The target here is a DUF3833 domain-containing protein from an Alphaproteobacteria bacterium, and the site chosen on it asks for two kinds of chemistry at once. Greasy side chains form a surface that wants to be covered, while lysines and arginines crowd around it and want negative charge or hydrogen bonds. A binder has to serve both without burying a charge that has no partner.

Target sequence: MKKISTILGGLALMLSGCSHMNVEDYAPNTPKLDIRQYMNGPLEAWGILYDMTGKADLRFYATMKGSWNANEGILEEDFVYSDGRKDHRVWKIQFADDHHFTATAGDVIGQATGKQFGNVANLKYVLNAKRDNGKTIHLNMDDWLYLMDDKTIINRIKMKKFGLTVGELVVTFRKP

The starting design is a 64-residue minibinder: a first helix, an acidic loop and a second helix.

Starting design: PLTLMEIFQIVFNDALDMYVEAIAALGEEDDDDEFDDDGNPDAEAKFFPSFIIALERYLKENQQ

In the starting model, the first helix lies over the target's M52, L164 and V166, the loop runs beside its K161 and N140, and the second helix meets its F162. Structures and binding outcomes in this post are all computed; none has been measured. Each mutant is built on the best design so far, the baseline, and its mutations carry forward only if it is predicted to do better.

## Mutant 1: Q9M + F12M

Both positions sit on the first helix. Q9 hydrogen-bonds to the target's D51 and to the backbone of its M52, and also touches T53. F12 fills a greasy patch made by M52, K161, L164 and V166.

Scoring of Q9M + F12M against the target places it below the baseline in predicted binding. M9 still touches D51, M52 and T53 but has no hydrogen bonds there, and M12 has no steady contact. A likely reason is that methionine replaces neither the polar bonds of Q9 nor the broad ring of F12. The baseline stays as it was.

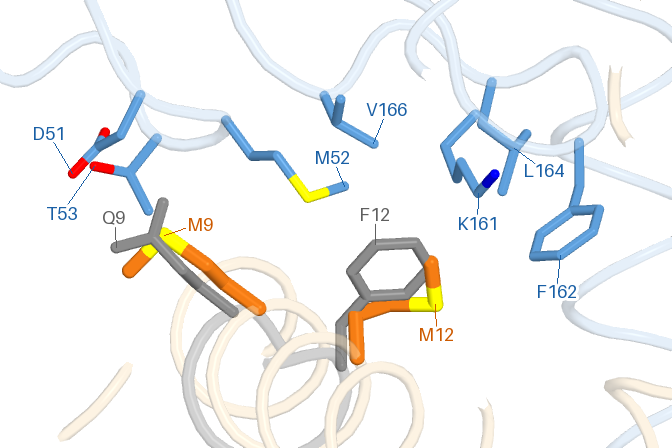
Close-up of Q9M + F12M near the target's D51, M52, T53, K161, F162, L164 and V166, with the old side chains gray, the new ones orange and the target's residues blue. In every panel, a dashed line is a polar contact in that particular model; the text goes by what most predictions agree on, which may be fewer bonds.

## Mutant 2: Q9E + Y19F + E34F

Q9 returns, with its bonds to the target's D51 and M52. Y19, further along the first helix, rests on F162. E34, in the loop, touches N140 and hydrogen-bonds to it through its own backbone.

Q9E + Y19F + E34F and its consequence for predicted complex formation: a large loss. The model no longer places the binder with confidence, so there are no new contacts to read. One possible contributor is E9, which would bring a negative charge towards the target's negative D51, but three mutations changed together. None is kept.

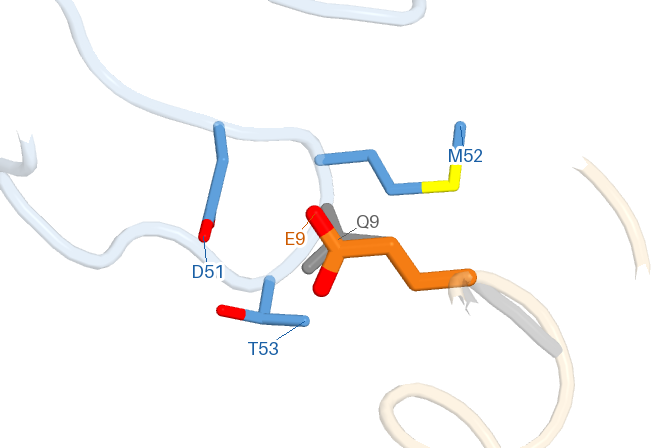
Close-up of Q9E, laid onto the earlier design's pose, beside the target's D51, M52 and T53.

## Mutant 3: F8E + A43L

F8 is on the first helix, against the target's M52 and L164. A43 is at the start of the second helix, a small residue resting on F162.

If F8E + A43L is introduced, the predicted verdict for binding is severe impairment. The modelled pose becomes unreliable. Putting a charged glutamate where a phenylalanine met two greasy side chains is a plausible cause, though the larger leucine at 43 may share the blame. The baseline is unchanged.

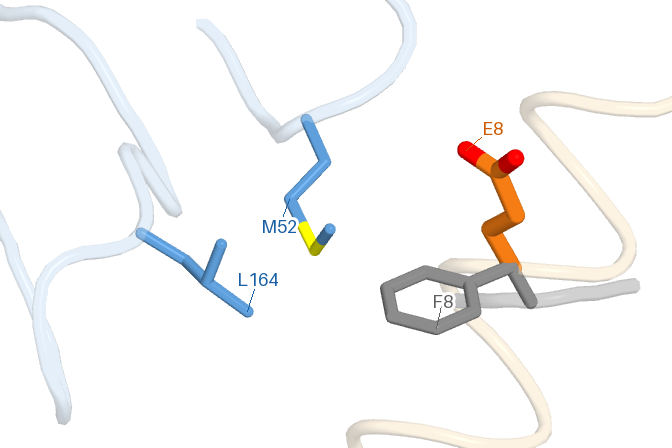
Close-up of F8E beside the target's M52 and L164.

## Mutant 4: F8M + D30K

F8 is tested again, this time with a nonpolar replacement. D30, in the loop, forms a salt bridge with the target's K161, and both its side chain and its backbone hydrogen-bond to H138. It also touches I137.

The log entry for F8M + D30K reads: binder likely much looser than the baseline, as predicted. Again the model cannot settle on a placement. D30K swaps a negative charge for a positive one next to K161, so repulsion probably hurts, but F8M could contribute too. Neither mutation carries forward.

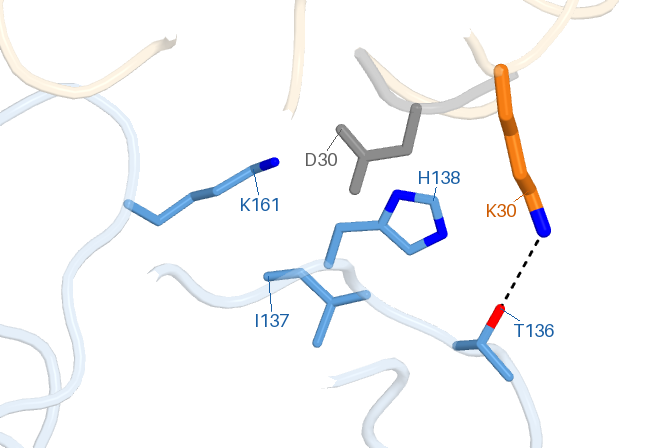
Close-up of D30K beside the target's T136, I137, H138 and K161.

## Mutant 5: Q9D + D33N

Q9 keeps its baseline role at the target's D51, M52 and T53. D33, in the loop, lies against V126. Here one position gains a negative charge and the other loses one.

I'd call Q9D + D33N neutral for predicted binding. D9 sits close to D51, like charge near like charge, and its hydrogen bonds are gone, though it still touches M52 and T53. N33 keeps its contact with V126. Elsewhere, N13 gains a side-chain hydrogen bond to R131, which may offset part of the cost. With no predicted advantage, the mutant is set aside.

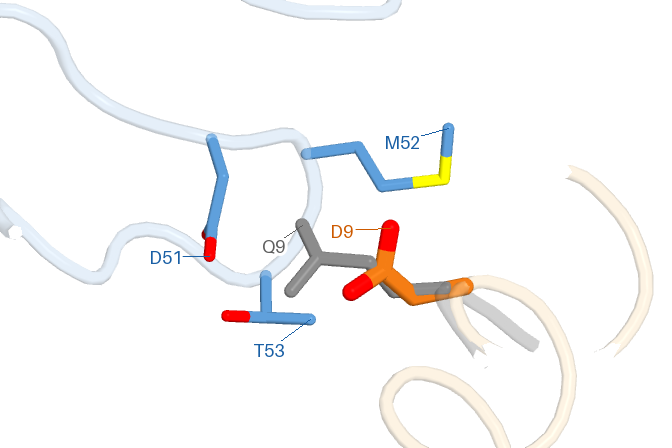
Close-up of Q9D beside the target's D51, M52 and T53.

## Mutant 6: Q9Y + F12I

This pair revisits the first helix, with Q9 bonded to the target's D51 and M52, and F12 over M52, K161, L164 and V166. An aromatic residue goes in at 9 and one comes out at 12.

Summary for Q9Y + F12I: a large setback in predicted binding. Y9 still touches D51, M52 and T53, but without hydrogen bonds, and I12 makes no steady contact. M5 loses M52, and E34 loses N140. New hydrogen bonds from N13 to R131 and from D33 to H138 don't make up for this. The smaller, non-aromatic isoleucine probably leaves the patch under F12 poorly covered. The baseline stands.

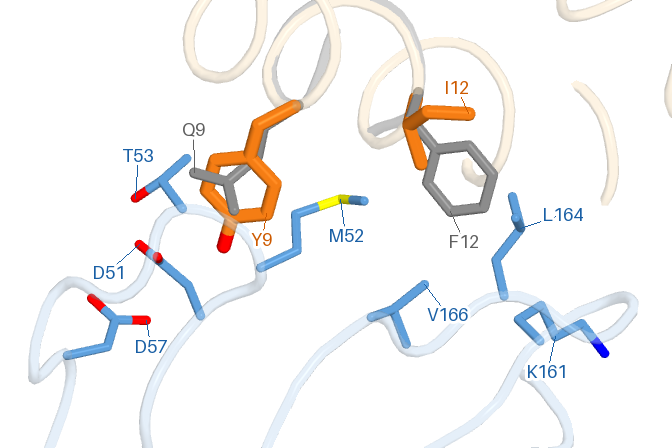
Close-up of Q9Y + F12I near the target's D51, M52, T53, D57, K161, L164 and V166.

## Mutant 7: M5I + L16F

M5, near the start of the first helix, touches the target's M52 and T53. L16, further along, lies against R131 and K161.

Predicted scoring of M5I + L16F places it far below the baseline. No trustworthy pose emerges, so the contacts cannot show which mutation matters more. The bulkier ring at 16 may not fit the space leucine occupied. Both mutations are dropped.

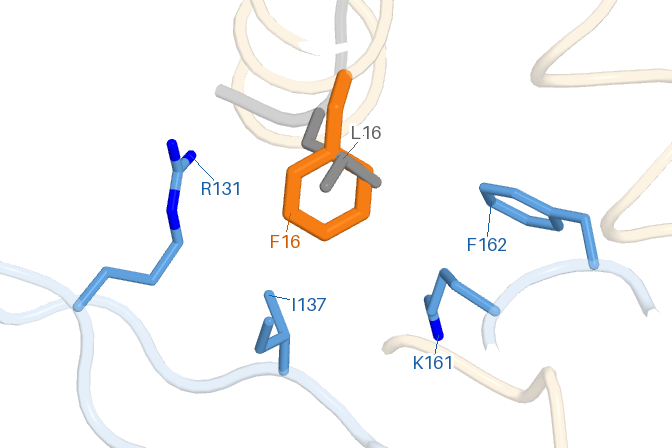
Close-up of L16F beside the target's R131, I137, K161 and F162.

## Mutant 8: V20Y + E34N + F35P

V20, on the first helix, touches the target's K135 and I137. In the loop, E34 touches N140 and hydrogen-bonds to it through its backbone, while F35 spreads over K124, Y125, V126 and N140.

V20Y + E34N + F35P and its consequence for predicted complex formation: a gain. Y20 keeps I137 and adds side-chain hydrogen bonds to K161 and to the backbone of H138. N34 keeps its backbone bond, and P35 still covers K124, Y125 and V126. D17 now also pairs with K135, although Q9 loses its bond to D51. Tyrosine's mix of ring and hydroxyl plausibly suits this half-greasy, half-polar spot, but the three mutations are not separated. All three join the baseline.

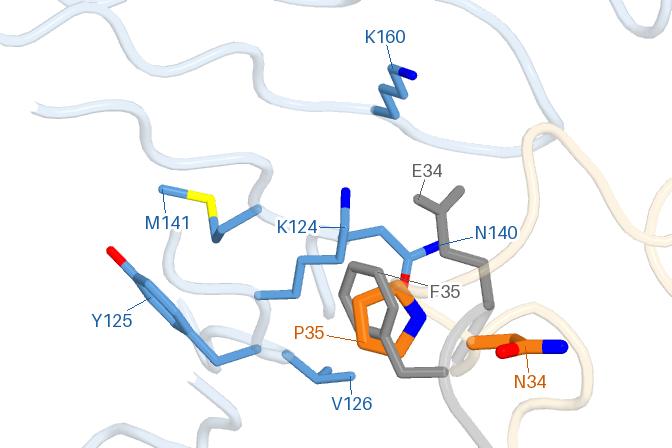
Close-up of E34N + F35P near the target's K124, Y125, V126, N140, M141 and K160.

## Mutant 9: L16F + A43Q

In the new baseline, L16 touches the target's R131, I137 and F162. A43 still rests on F162 from the second helix.

If L16F + A43Q is introduced, the expected verdict for binding is severe impairment. The binder's modelled position becomes uncertain. Both replacements are larger than the originals, so crowding is a reasonable suspicion, but nothing here separates them. The baseline does not move.

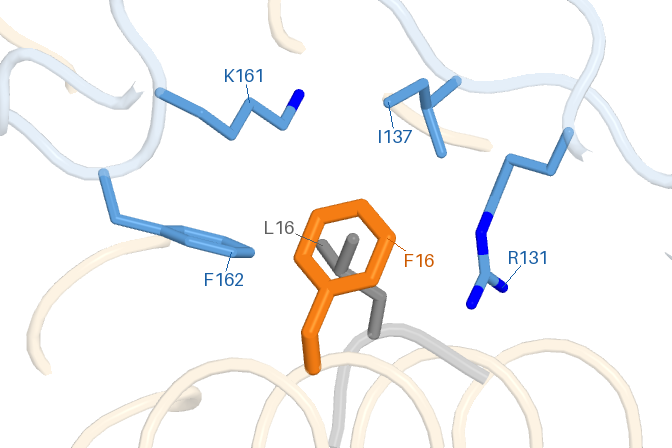
Close-up of L16F beside the target's R131, I137, K161 and F162.

## Mutant 10: L16V + N34E

L16 now gets a smaller replacement instead of a larger one. N34, hydrogen-bonded to the target's N140 through its backbone, goes back to the glutamate of the starting design.

The log entry for L16V + N34E: binder likely looser than the baseline, by prediction. V16 keeps R131 and I137 but loses F162, and E34 keeps its backbone bond. There are even new hydrogen bonds: Q9 to D51, D17 to N133, and D32's backbone to K161. The contacts don't clearly explain the drop. L16 and N34 stay.

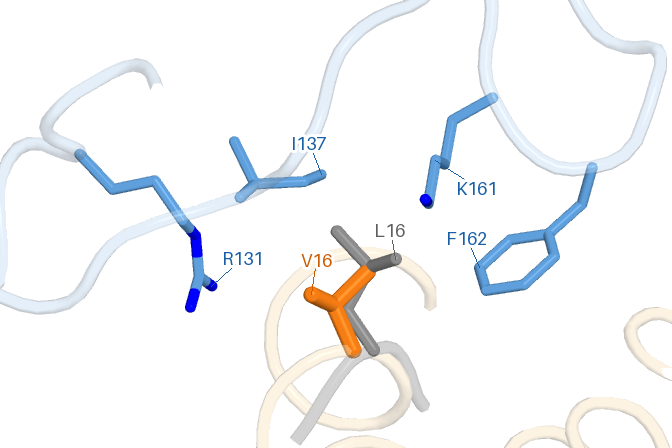
Close-up of L16V beside the target's R131, I137, K161 and F162.

## Mutant 11: D38T + A43L

D38, late in the loop, has no steady contact with the target in this baseline. A43 rests on F162, and leucine would put more greasy bulk there.

I'd call D38T + A43L a clear loser for predicted binding, by a wide margin. Yet T38 still touches nothing, L43 still touches F162, and L16 even gains K161. The listed contacts offer no explanation; added bulk at 43 is only a suspicion. The baseline is kept.

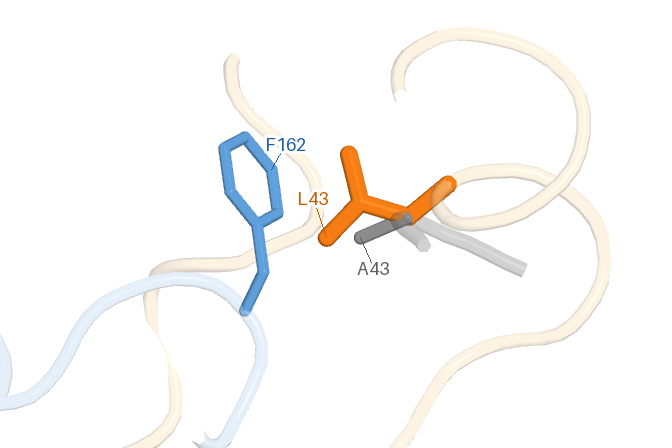
Close-up of A43L beside the target's F162.

## Mutant 12: D17E + E44D

D17, on the first helix, forms salt bridges with the target's R131 and K135. E44, on the second helix, lies against F162. Both mutations preserve charge and change only side-chain length.

Summary for D17E + E44D: a large predicted setback. E17 holds both salt bridges and adds a hydrogen bond to N133, but D44 has only marginal contact with F162. Nearby, N13 loses its backbone bond to R131, and L16 loses R131 and F162. Those losses probably outweigh the gains, though which mutation causes them is unclear. Neither is adopted.

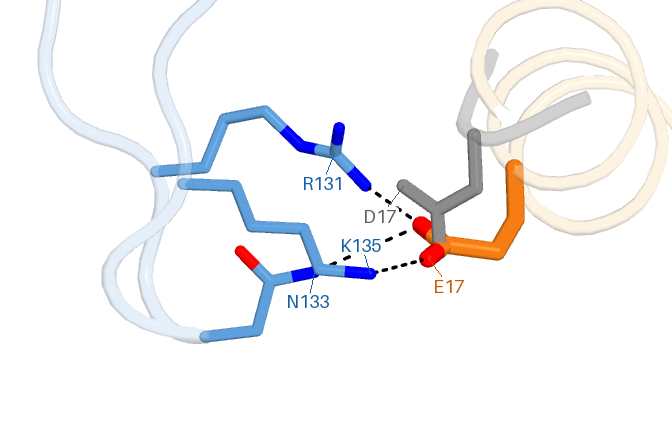
Close-up of D17E beside the target's R131, N133 and K135.

## Mutant 13: N13F + L55Y

N13, on the first helix, hydrogen-bonds to the target's R131 through its backbone. L55, far along the second helix, has no steady contact.

Scoring of N13F + L55Y places it above the baseline in predicted binding. F13 gives up the backbone bond but lays its ring against R131, while Y55 still touches nothing. Q9 regains its bond to D51, and L16 trades R131 for K161. A large aromatic ring can cover more of arginine's long side chain than asparagine can, which may help. Both mutations carry forward.

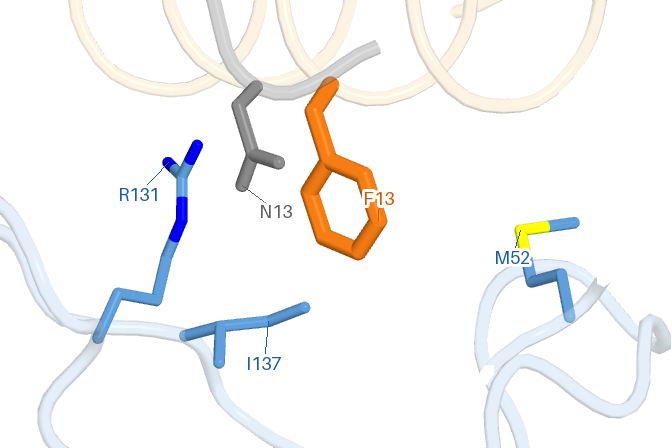
Close-up of N13F beside the target's M52, R131 and I137.

## Mutant 14: D32R + F47A + F51L

D32 is the loop's busiest residue: its side chain forms a salt bridge with the target's K161 and hydrogen-bonds to N140 and the backbone of F162, and its own backbone also bonds to N140. F47, on the second helix, touches F162. F51 has no steady contact.

D32R + F47A + F51L and its consequence for predicted complex formation: a heavy loss. The model gives no dependable pose. Arginine would set positive charge against K161, and alanine would remove the ring facing F162; either could do damage. All three are rejected.

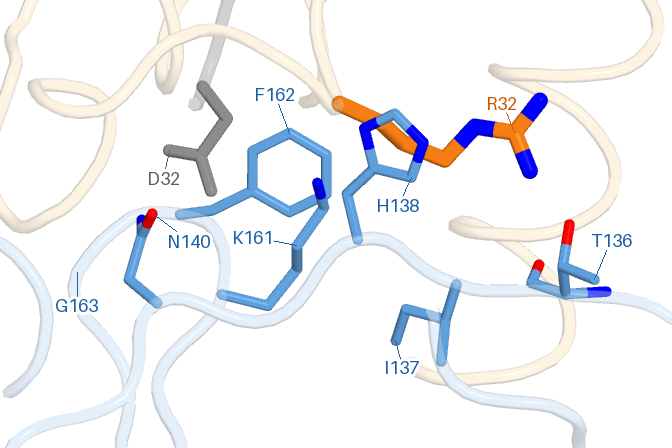
Close-up of D32R, laid onto the earlier design's pose, near the target's T136, I137, H138, N140, K161, F162 and G163.

## Mutant 15: L16V + E44V

L16 now touches the target's I137, K161 and F162, with F13 as its neighbor on the helix. E44 lies against F162.

If L16V + E44V is introduced, the predicted verdict for binding is improvement. V16 keeps only I137, but F13 now reaches I137 as well, and V44 still touches F162. A nonpolar valine plausibly suits that aromatic ring better than a charged glutamate, though the two mutations arrive together. Both enter the baseline.

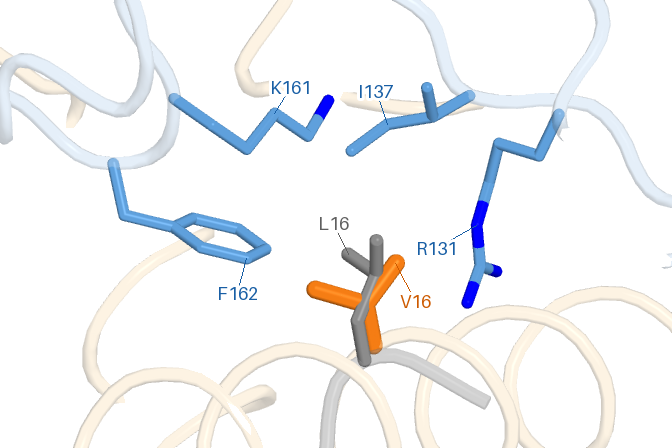
Close-up of L16V beside the target's R131, I137, K161 and F162.

## Mutant 16: M5A + Q9E

M5 touches the target's M52 and T53. Q9 hydrogen-bonds to D51 and to the backbone of M52.

The log entry for M5A + Q9E: binder likely on par with the baseline, as modelled. A5 keeps only T53. E9 sits near D51 with like charge but holds its bond to the backbone of M52. E6 loses T53, while F13 gains V166. These small gains and losses may roughly cancel. The baseline keeps M5 and Q9.

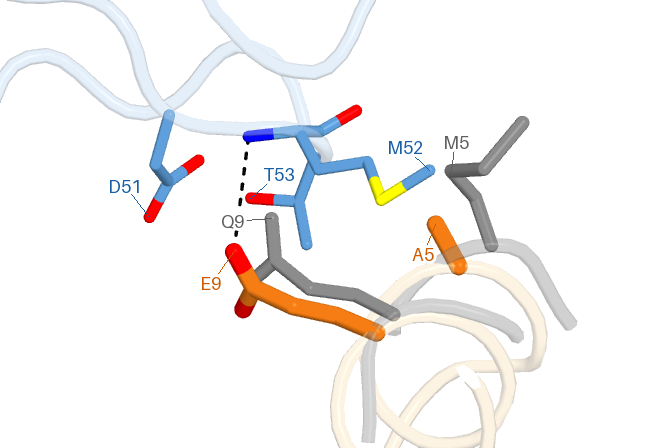
Close-up of M5A + Q9E beside the target's D51, M52 and T53.

## The final design

The best design overall is mutant 15, which carries V20Y, E34N, F35P, N13F, L55Y, L16V and E44V. It is predicted to bind far better than the starting design, with a confidently modelled interface.

Final design: PLTLMEIFQIVFFDAVDMYYEAIAALGEEDDDDNPDDDGNPDAVAKFFPSFIIAYERYLKENQQ

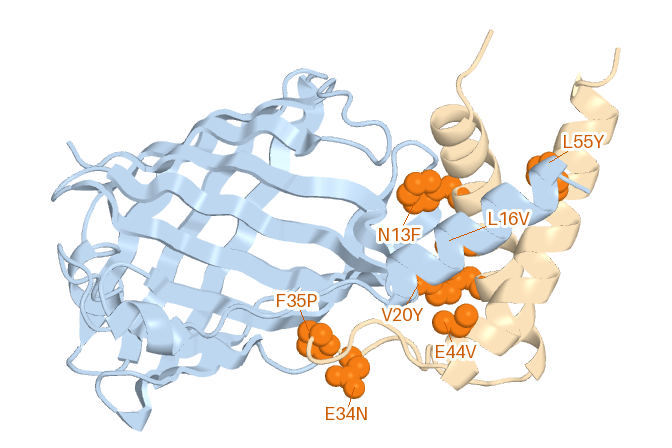
The whole final complex, with the target pale blue, the binder pale orange and the side chains that differ from the start shown as orange spheres.

## What this target wants from a binder

The predictions favor a first helix with a greasy, aromatic face. F12 covers the target's M52, L164 and V166; methionine and isoleucine there both lost steady contact, in mutants that fared worse. F8 is best left alone too, since both mutants that changed it did far worse, though each had a second mutation. At 13, phenylalanine against R131 looks favorable, and at 20, tyrosine serves both I137 and K161.

The loop should stay acidic where it meets K161. D30 and D32 both pair with that lysine, and the mutants that made either one positive fell sharply, always with other changes present. D17 does similar work on the first helix, facing R131 and K135.

Around F162, the predictions favor modest nonpolar side chains on the second helix: A43 small, V44 nonpolar, F47 aromatic. Every mutant with a larger residue at 43 did far worse, but never on that change alone. At 16, phenylalanine appeared only in far worse mutants, while valine appeared in one worse and one better, so its value seems to depend on its surroundings. Position 9 is more forgiving: acidic replacements came out level in two mutants, despite sitting near D51, but a third containing one failed badly. Glutamine remains the safer choice.